# Mutating a nanobody against a cyanobacterial PadR protein

The target was a protein from Cyanophyceae containing an N-terminal domain of the PadR family of transcription regulators. The sequence used may represent just one domain.

Target sequence: MAKYKTNEVIVLSALEEDLLTVLMGKGEQYGLKILEIVNQARQLYKIPELKIGSLYPTLQRMEKQNLIVSQQLECRRYYSITAYGRDALTSTNAYRKQLAEYSGDLI

Starting nanobody (VHH): QVQLVETGGGLVQPGGSLKLSCAASGSISDDYRVGWYRQAPGKQRELVATMYSEDYTSSEDSVKGRFTISRDNAKNTVYLQMNSLKPEDTAVYYCNALKLTPGAESYWGQGTQVTVSS

Backbone model:
């Protein structure tokens, strides 16, 4: 079996990080529930709402990048984080921590 | 190819408990997550709880605190402990194994009936 070269997604966008964080913490979930969870947090921190028009294209791109997989179950499409997605989330967190450490005069 | 068999369903009074089992015929590696879904009469099938690994599980808000997913590695079996059962928990419960790799392969059991009625 030939090993394929994975897409090297070592730093996620803010939205990708949010979506993987939800899937990491809540587990497998359908799109509108993911949206609800993100928006509960955004409302608490007075961040503008995430819209359906941003959510689903991002989920589609993330699936093409193997960060998530999904399955259709009647009226709902459920999304799950992959091992690559967990690695990407870890790498993104590590990068941000490293950046903060290099910038650490005030932190 | 993975085959899944659910057992443990039955009739129980409100407030009672049941423990469902999902036995796999093949090895369920870390590449798979095992989930429990349920389908009540006239409703669509919905997710109940998910296990990615022994230390990484979740359950839906409607059952949180009442249902717990666990695993017995020696028996290659995943369990759903259902406590404080309510009539609205009445459903056919399905075990699902989803491979978390490109091309996502999904395997379903036949389902086991849970009926909560006085």
């Amino acid at each position: 079996m030939a090993k394929y070269k994975t897409n090297e997604v070592i730093v996620l966008s803010a939205l990708e990080e949010d979506l993987l964080t939800v899937l990491m913490g809540k587990g497998e979930q359908y799109g509108l529930k993911i949206l609800e969870i993100v928006n509960q947090a955004r409302q608490l921190y007075k961040i503008p709402e995430l819209k359906i028009g941003s959510l689903y294209p991002t989920l589609q791109r993330m699936e093409k990048q193997n960060l998530i997989v999904s399955q259709q179950l009647e009226c709902r499409r459920y999304y799950s984080i992959t091992a690559y997605g967990r690695d990407a989330l870890t790498s993104t967190n590590a990068y941000r921590k490293q950046l903060a450490e290099y910038s650490g005069d005030l932190i | 190819q993975v085959q899944l068999v659910e057992t443990g369903g039955g009739l129980v009074q409100p407030g009672g408990s049941l423990k469902l089992s999902c036995a796999a015929s093949g090895s369920i590696s870390d590449d798979y997550r095992v989930g429990w879904y349920r389908q009540a009469p006239g409703k669509q099938r919905e997710l109940v709880a998910t296990m990615y690994s022994e230390d990484y599980t979740s359950s839906e808000d409607s059952v949180k605190g009442r249902f717990t997913i666990s695993r017995d590695n020696a028996k290659n079996t995943v369990y759903l402990q259902m406590n404080s059962l309510k009539p609205e928990d009445t459903a056919v419960y399905y075990c699902n194994a989803l491979k978390l790799t490109p091309g996502a392969e999904s395997y379903w059991g036949q389902g086991t009936q849970v009926t909560v009625s006085s």

Residues are numbered sequentially along each chain, not by an antibody scheme. The target's site ran from helical Met24 and Lys26 through a loop carrying Gly27, Glu28 and Gln29, then across strands bearing Val69, Gln71, Leu73, Tyr78 and Ser80. The nanobody met it with all three CDRs and a broad patch of framework.

All structures and mutational effects described here came from computational prediction, not measurement. Each mutant was made from, and compared with, the best design up to that point, called the parent sequence.

## D31E

The binder's Asp31, in CDR1, had no steady contact with the target. Variant D31E was predicted to bind about as well as the parent sequence, which was retained. Glu31 found no lasting partner either, so extending the acid by one methylene probably changed little at the interface.

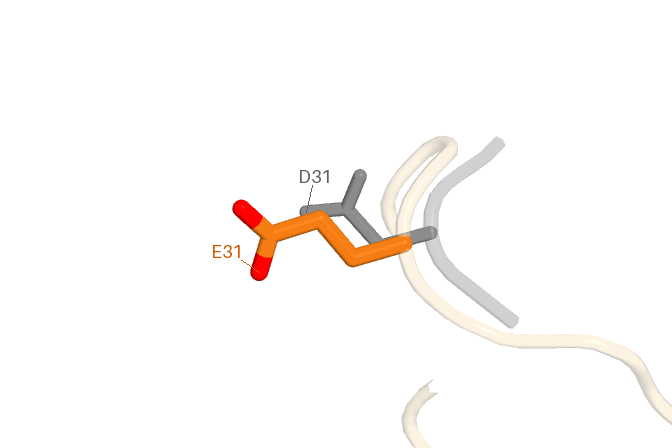
Close-up of D31E, with no target residue near enough to draw; in the close-ups, the old side chain is gray, the new one orange and target residues blue. Throughout, dashed lines are the polar contacts of just the one model drawn; the discussion ignores those that don't recur across predictions.

## Y52R

The binder's Tyr52, in CDR2, lay against target Gly27 and hydrogen-bonded to the backbone of Glu28. When Y52R was modeled, the complex was greatly destabilized, and the mutation was dropped. No reliable binding arrangement emerged. The nearby target glutamate might seem to invite arginine, but a flexible, charged chain was probably a poor substitute for a flat ring.

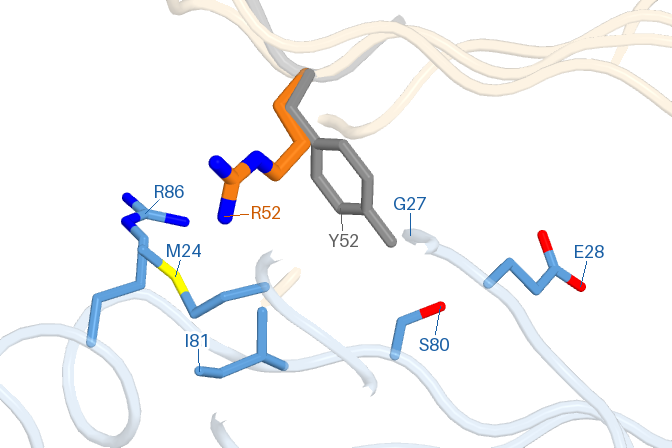
Y52R, with target Met24, Gly27, Glu28, Ser80, Ile81 and Arg86.

## L100F

The binder's Leu100, in CDR3, rested on target Thr82. In simulations, the L100F variant was predicted to bind far less favorably than the parent sequence and was discarded. The model could not place this nanobody with confidence. Both residues are hydrophobic, so the rigid ring may simply have been too bulky.

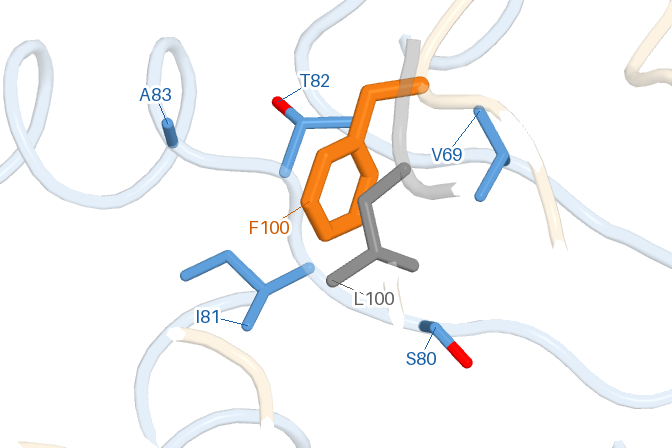
L100F, with target Val69, Ser80, Ile81, Thr82 and Ala83.

## Y56W

The binder's Tyr56, in CDR2, packed against target Met24 and Arg86 and hydrogen-bonded to the Met24 backbone. Variant Y56W was predicted to be an improved binder and became the parent sequence. Trp56 kept those interactions and also reached target Ile81. The indole probably suited this patch because it offered more nonpolar surface while still supplying a hydrogen-bond donor.

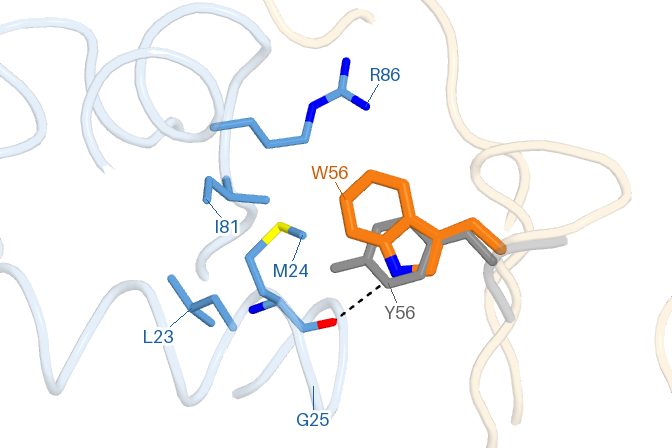
Y56W, with target Leu23, Met24, Gly25, Ile81 and Arg86.

## D30A/D31E

Neither Asp30 nor Asp31 in the binder's CDR1 touched the target consistently. When D30A/D31E was modeled, the complex was essentially unaffected, and the parent sequence stayed. Ala30 and Glu31 also lacked steady contacts, suggesting that the charge at position 30 mattered little.

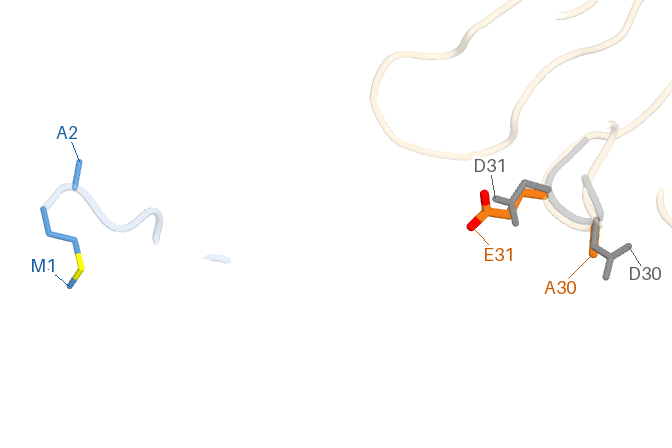
D30A/D31E, with target Met1 and Ala2.

## W56F

The binder's Trp56 covered target Met24, Ile81 and Arg86 and bonded to the Met24 backbone. W56F was predicted to bind less favorably than the parent sequence, so tryptophan remained. Phe56 still packed on Met24 and Arg86, but lost Ile81 and the hydrogen bond. The bond from binder Tyr52 to the target's Glu28 backbone also disappeared. A smaller ring without a donor apparently could not do everything the indole did.

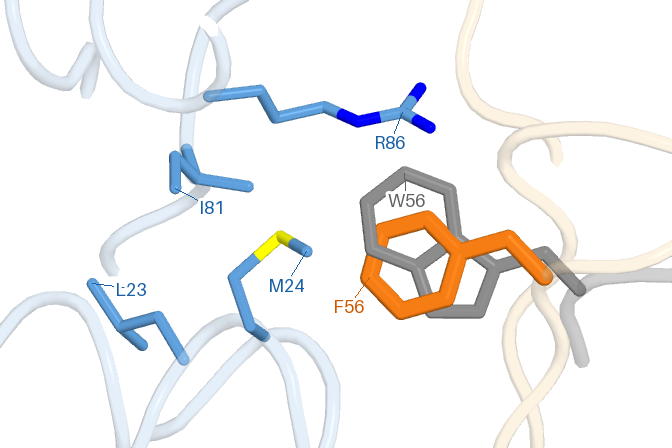
W56F, with target Leu23, Met24, Ile81 and Arg86.

## S58F

The binder's Ser58, in CDR2, hydrogen-bonded to the backbone of target Lys26. Variant S58F behaved as an improved binder in the prediction and became the parent sequence. Phe58 lay across target Gly25, Lys26 and Gly27, while binder Tyr52 left Gly27 and gained a hydrogen bond to target Ser80. Glycines leave the backbone accessible to a flat ring, and covering that surface probably outweighed the loss of serine's bond.

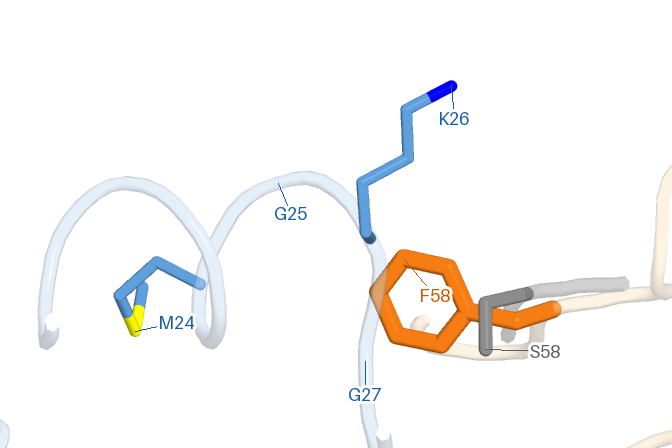
S58F, with target Met24, Gly25, Lys26 and Gly27.

## D30S

The binder's Asp30 had no persistent partner on the target. When D30S was modeled, the complex was about as stable as before, and the mutation was not adopted. Ser30 made no steady contact either. The bond between binder Tyr52 and target Ser80 vanished without an evident penalty, suggesting that it contributed little.

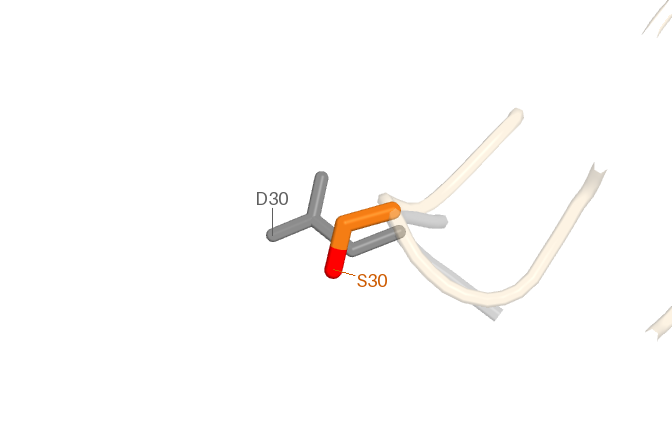
D30S, with no target residue near enough to draw.

## T101V/P102L

In the binder's CDR3, Thr101 grazed target Val69, and Pro102 packed against target Tyr4 and Asn66. In simulations, T101V/P102L was predicted to bind less favorably than the parent sequence and was set aside. Val101 still only brushed Val69, while Leu102 made glancing contacts with target Ala2, Glu63, Asn66 and Val69. Losing proline's close packing was a plausible cause, although this mutant could not separate the two mutations.

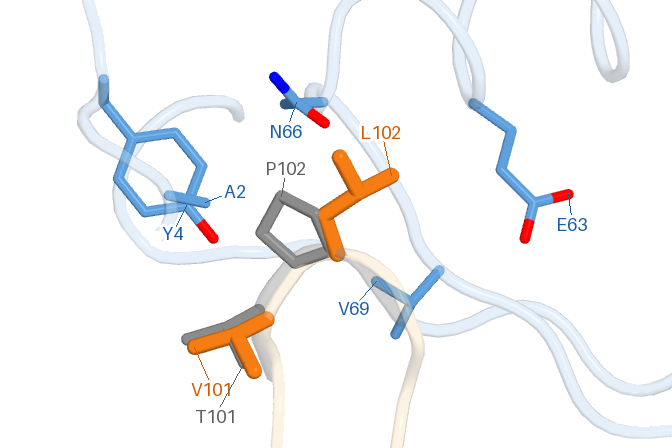
T101V/P102L, with target Ala2, Tyr4, Glu63, Asn66 and Val69.

## P102M

Here the binder's Pro102, which sat against target Tyr4 and Asn66, was changed alone. Variant P102M was predicted to be a compromised binder, so proline stayed. Met102 packed on the target's Lys64 and used its backbone to hydrogen-bond to target Asn66. Farther away, binder Tyr37 and Leu47 lost their packing on target Tyr78, and binder Glu60 lost its bond to target Gln29. Proline restricts the backbone and may have held CDR3 in a shape that let the framework seat well.

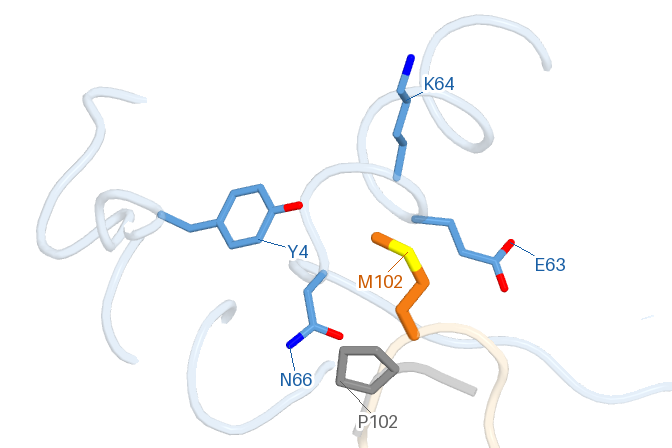
P102M, with target Tyr4, Glu63, Lys64 and Asn66.

## F58D

The binder's Phe58 covered target Gly25, Lys26 and Gly27. When F58D was modeled, the complex was severely destabilized, and the parent sequence was kept. The prediction gave no trustworthy arrangement to inspect. Despite the neighboring lysine, aspartate was probably unsuitable because it removed the ring and brought a negative charge toward backbone carbonyls.

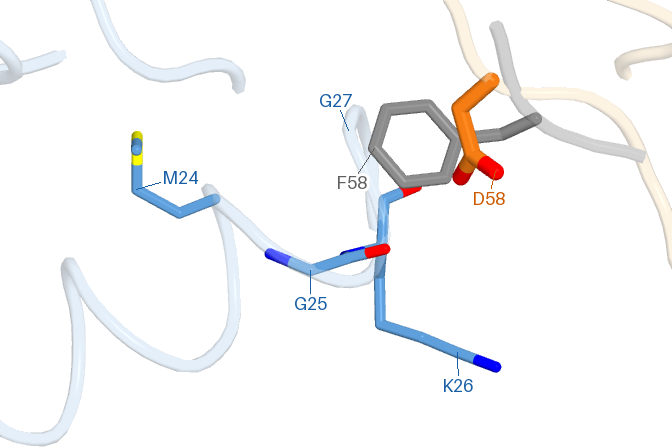
F58D, with target Met24, Gly25, Lys26 and Gly27.

## V34F/E105P

The binder's Val34, in CDR1, and Glu105, in CDR3, both lacked steady target contacts. In simulations, V34F/E105P was predicted to bind more favorably and became the parent sequence. Neither new residue engaged the target steadily, but binder Thr50 now packed on target Glu28, and binder Leu100 regained its packing on target Thr82. The effect was probably indirect, perhaps through altered internal packing or a stiffer CDR3. Neither mutation was tested alone, so the credit belonged to the pair.

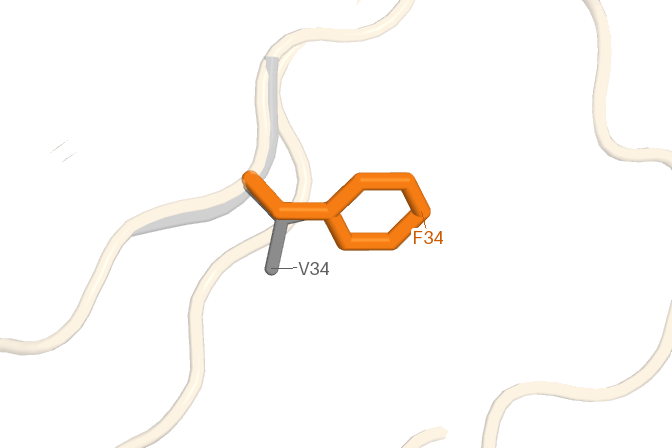
V34F from the V34F/E105P mutant, with no target residue near enough to draw.

## R33Q

The binder's Arg33, in CDR1, packed against target Glu28 and formed a salt bridge with it. Variant R33Q was predicted to be a badly compromised binder and was rejected. Gln33 still packed on Glu28 and hydrogen-bonded to it and to target Ser80. Binder Tyr52 moved from the target's Glu28 and Ser80 to Ile81. Neutral hydrogen bonds apparently could not replace the charge pairing, which may also have helped position CDR2.

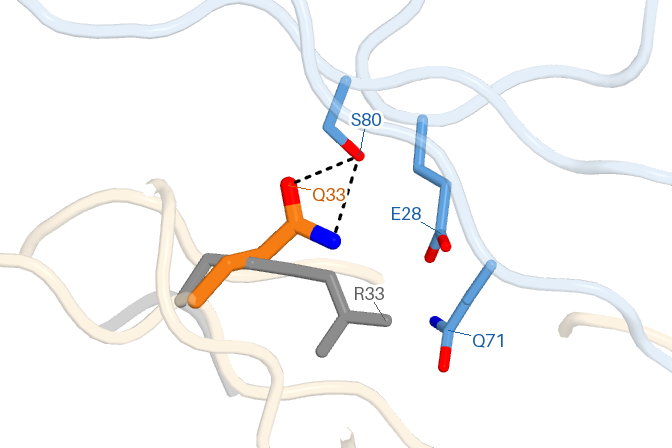
R33Q, with target Glu28, Gln71 and Ser80.

## Y52F

The binder's Tyr52 packed on target Ser80 and hydrogen-bonded to it and to the Glu28 backbone. When Y52F was modeled, the complex was largely unaffected, and tyrosine was retained. Phe52 gave up the hydrogen bonds but packed on target Gly27 and Ser80. Set beside the arginine mutant, this suggested that the ring mattered more than its hydroxyl.

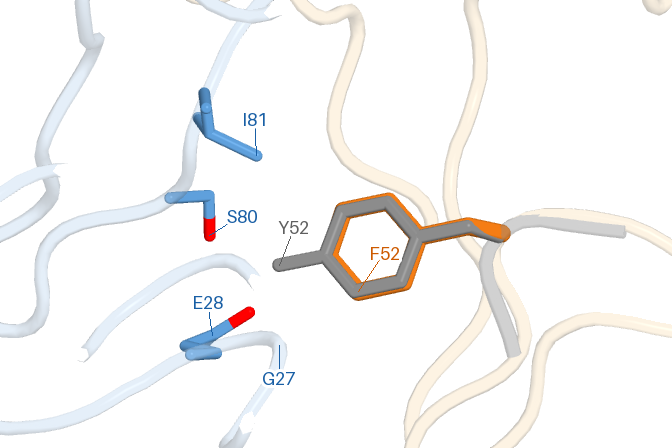
Y52F, with target Gly27, Glu28, Ser80 and Ile81.

## Y52I/L100I

The binder's Tyr52 engaged target Glu28 and Ser80, while its Leu100 rested on target Thr82. From the simulations, Y52I/L100I was expected to bind far less favorably than the parent sequence and was discarded. The nanobody shifted, putting Ile52 on Thr82 and leaving Ile100 only skimming target Asn66 and Val69. Binder Arg33 traded its salt bridge for hydrogen bonds to target Ser80 and the Ile81 backbone, and framework packing on target Tyr78 was lost. Isoleucine branches close to the backbone and may have fitted poorly at either position or both.

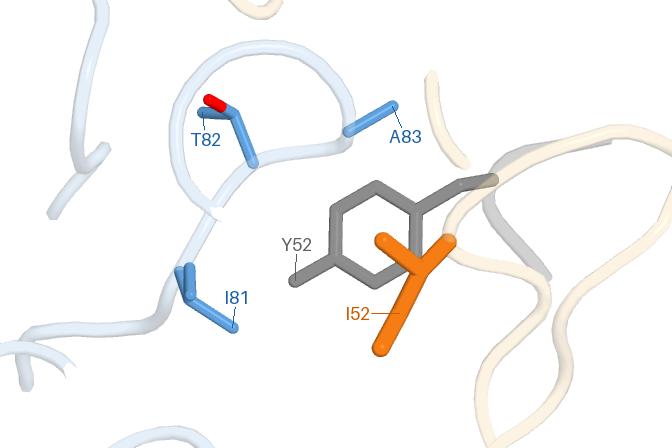
Y52I from the Y52I/L100I mutant, with the old binder laid onto the new pose and target Ile81, Thr82 and Ala83 drawn.

## S106Q

The binder's Ser106, in CDR3, hydrogen-bonded to target Gln71. Variant S106Q was predicted to be a much poorer binder, so serine remained. Gln106 kept the bond and added packing on Gln71, which also gained a bond from binder Tyr37. However, binder Asn96 lost its bond to Gln71, and binder Thr50 lost contact with target Glu28. The longer side chain may have crowded this polar network, though the contacts did not fully explain so large a drop.

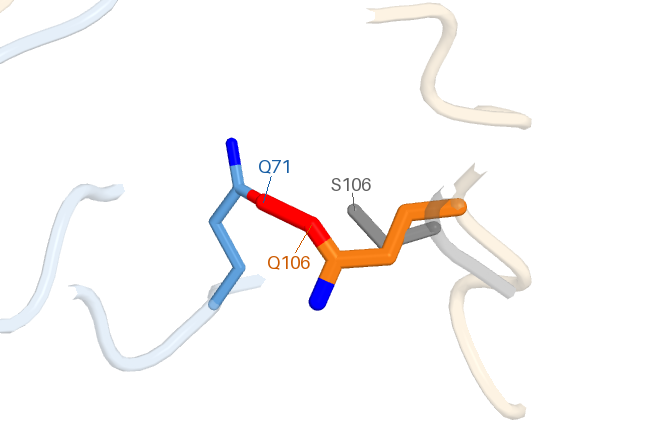
S106Q, with target Gln71.

## F58V/A104G

The binder's Phe58 spanned target Gly25 through Gly27, and its Ala104, in CDR3, packed on target Val69. When F58V/A104G was modeled, the complex was strongly destabilized, and neither mutation was kept. Val58 reached only Lys26 and Gly27, and Gly104 made no steady contact. Binder Tyr52 also moved from target Ser80 to Gly27. Both mutations removed nonpolar surface, and glycine may have loosened CDR3, but their separate costs were unknown.

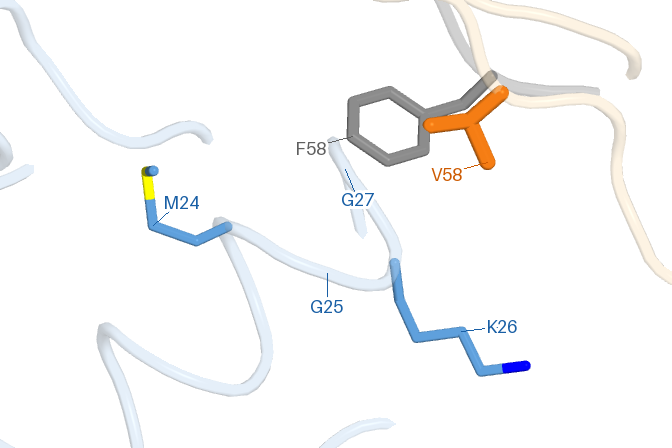
F58V from the F58V/A104G mutant, with target Met24, Gly25, Lys26 and Gly27.

## S106T

The binder's Ser106 was hydrogen-bonded to target Gln71, and threonine differed from it by just a methyl group. In simulations, S106T was predicted to bind less favorably than the parent sequence and was not adopted. Thr106 preserved the bond, and binder Tyr37 gained one to Gln71, so the contacts did not explain the decline. Together with the glutamine mutant, the result suggested limited room here.

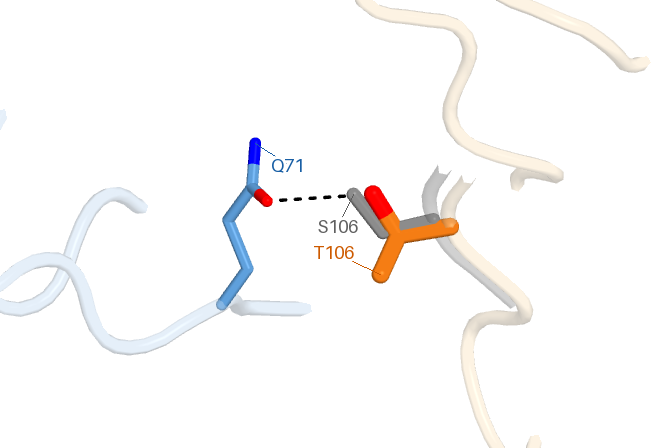
S106T, with target Gln71.

## The final design

The best design carried V34F/Y56W/S58F/E105P. It was predicted to bind far more favorably than the starting nanobody, and its interface was modeled with confidence.

Final sequence: QVQLVETGGGLVQPGGSLKLSCAASGSISDDYRFGWYRQAPGKQRELVATMYSEDWTFSEDSVKGRFTISRDNAKNTVYLQMNSLKPEDTAVYYCNALKLTPGAPSYWGQGTQVTVSS

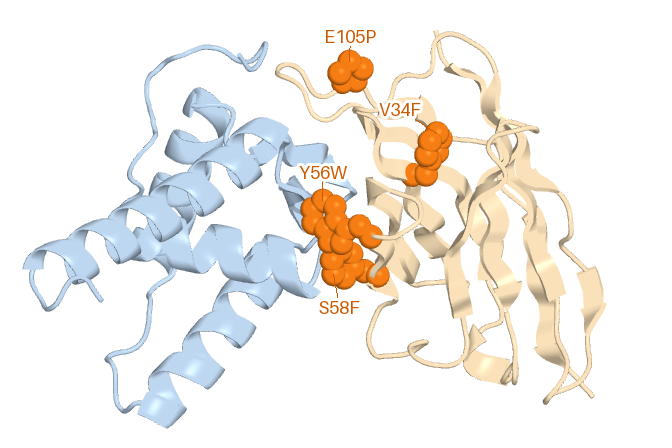
The whole final complex, with the target pale blue, the binder pale orange and side chains that differ from the start shown as orange spheres.

## What this target wants from a binder

The predictions favored a positive charge opposite target Glu28, supplied by binder Arg33, together with aromatic side chains in CDR2. Binder position 52 accepted tyrosine or phenylalanine beside target Ser80. Tryptophan did best at position 56, against target Met24 and Arg86, although its Ile81 contact and backbone bond were absent from the final model. Phenylalanine did best at position 58, over the target's glycine-rich turn.

In the binder's CDR3, the models favored keeping Leu100 on target Thr82, Pro102 on target Asn66 and a small Ser106 at target Gln71. Binder Ala104, on target Val69, was changed only as part of a pair. Binder Phe34 and Pro105 helped as a pair without steady target contacts, while positions 30 and 31 tolerated every substitution tried. In the framework, Tyr37, Leu47 and Trp108 covered target Leu73 and Tyr78, and Gln39 and Glu60 bonded to target Glu74 and Gln29, respectively. These framework residues were never mutated, so their importance was inferred from structure alone.

The predictions argued against neutralizing binder Arg33, replacing the rings at 52 or 58 with charged side chains, shrinking Trp56, replacing Pro102, or enlarging the residues at 100 and 106.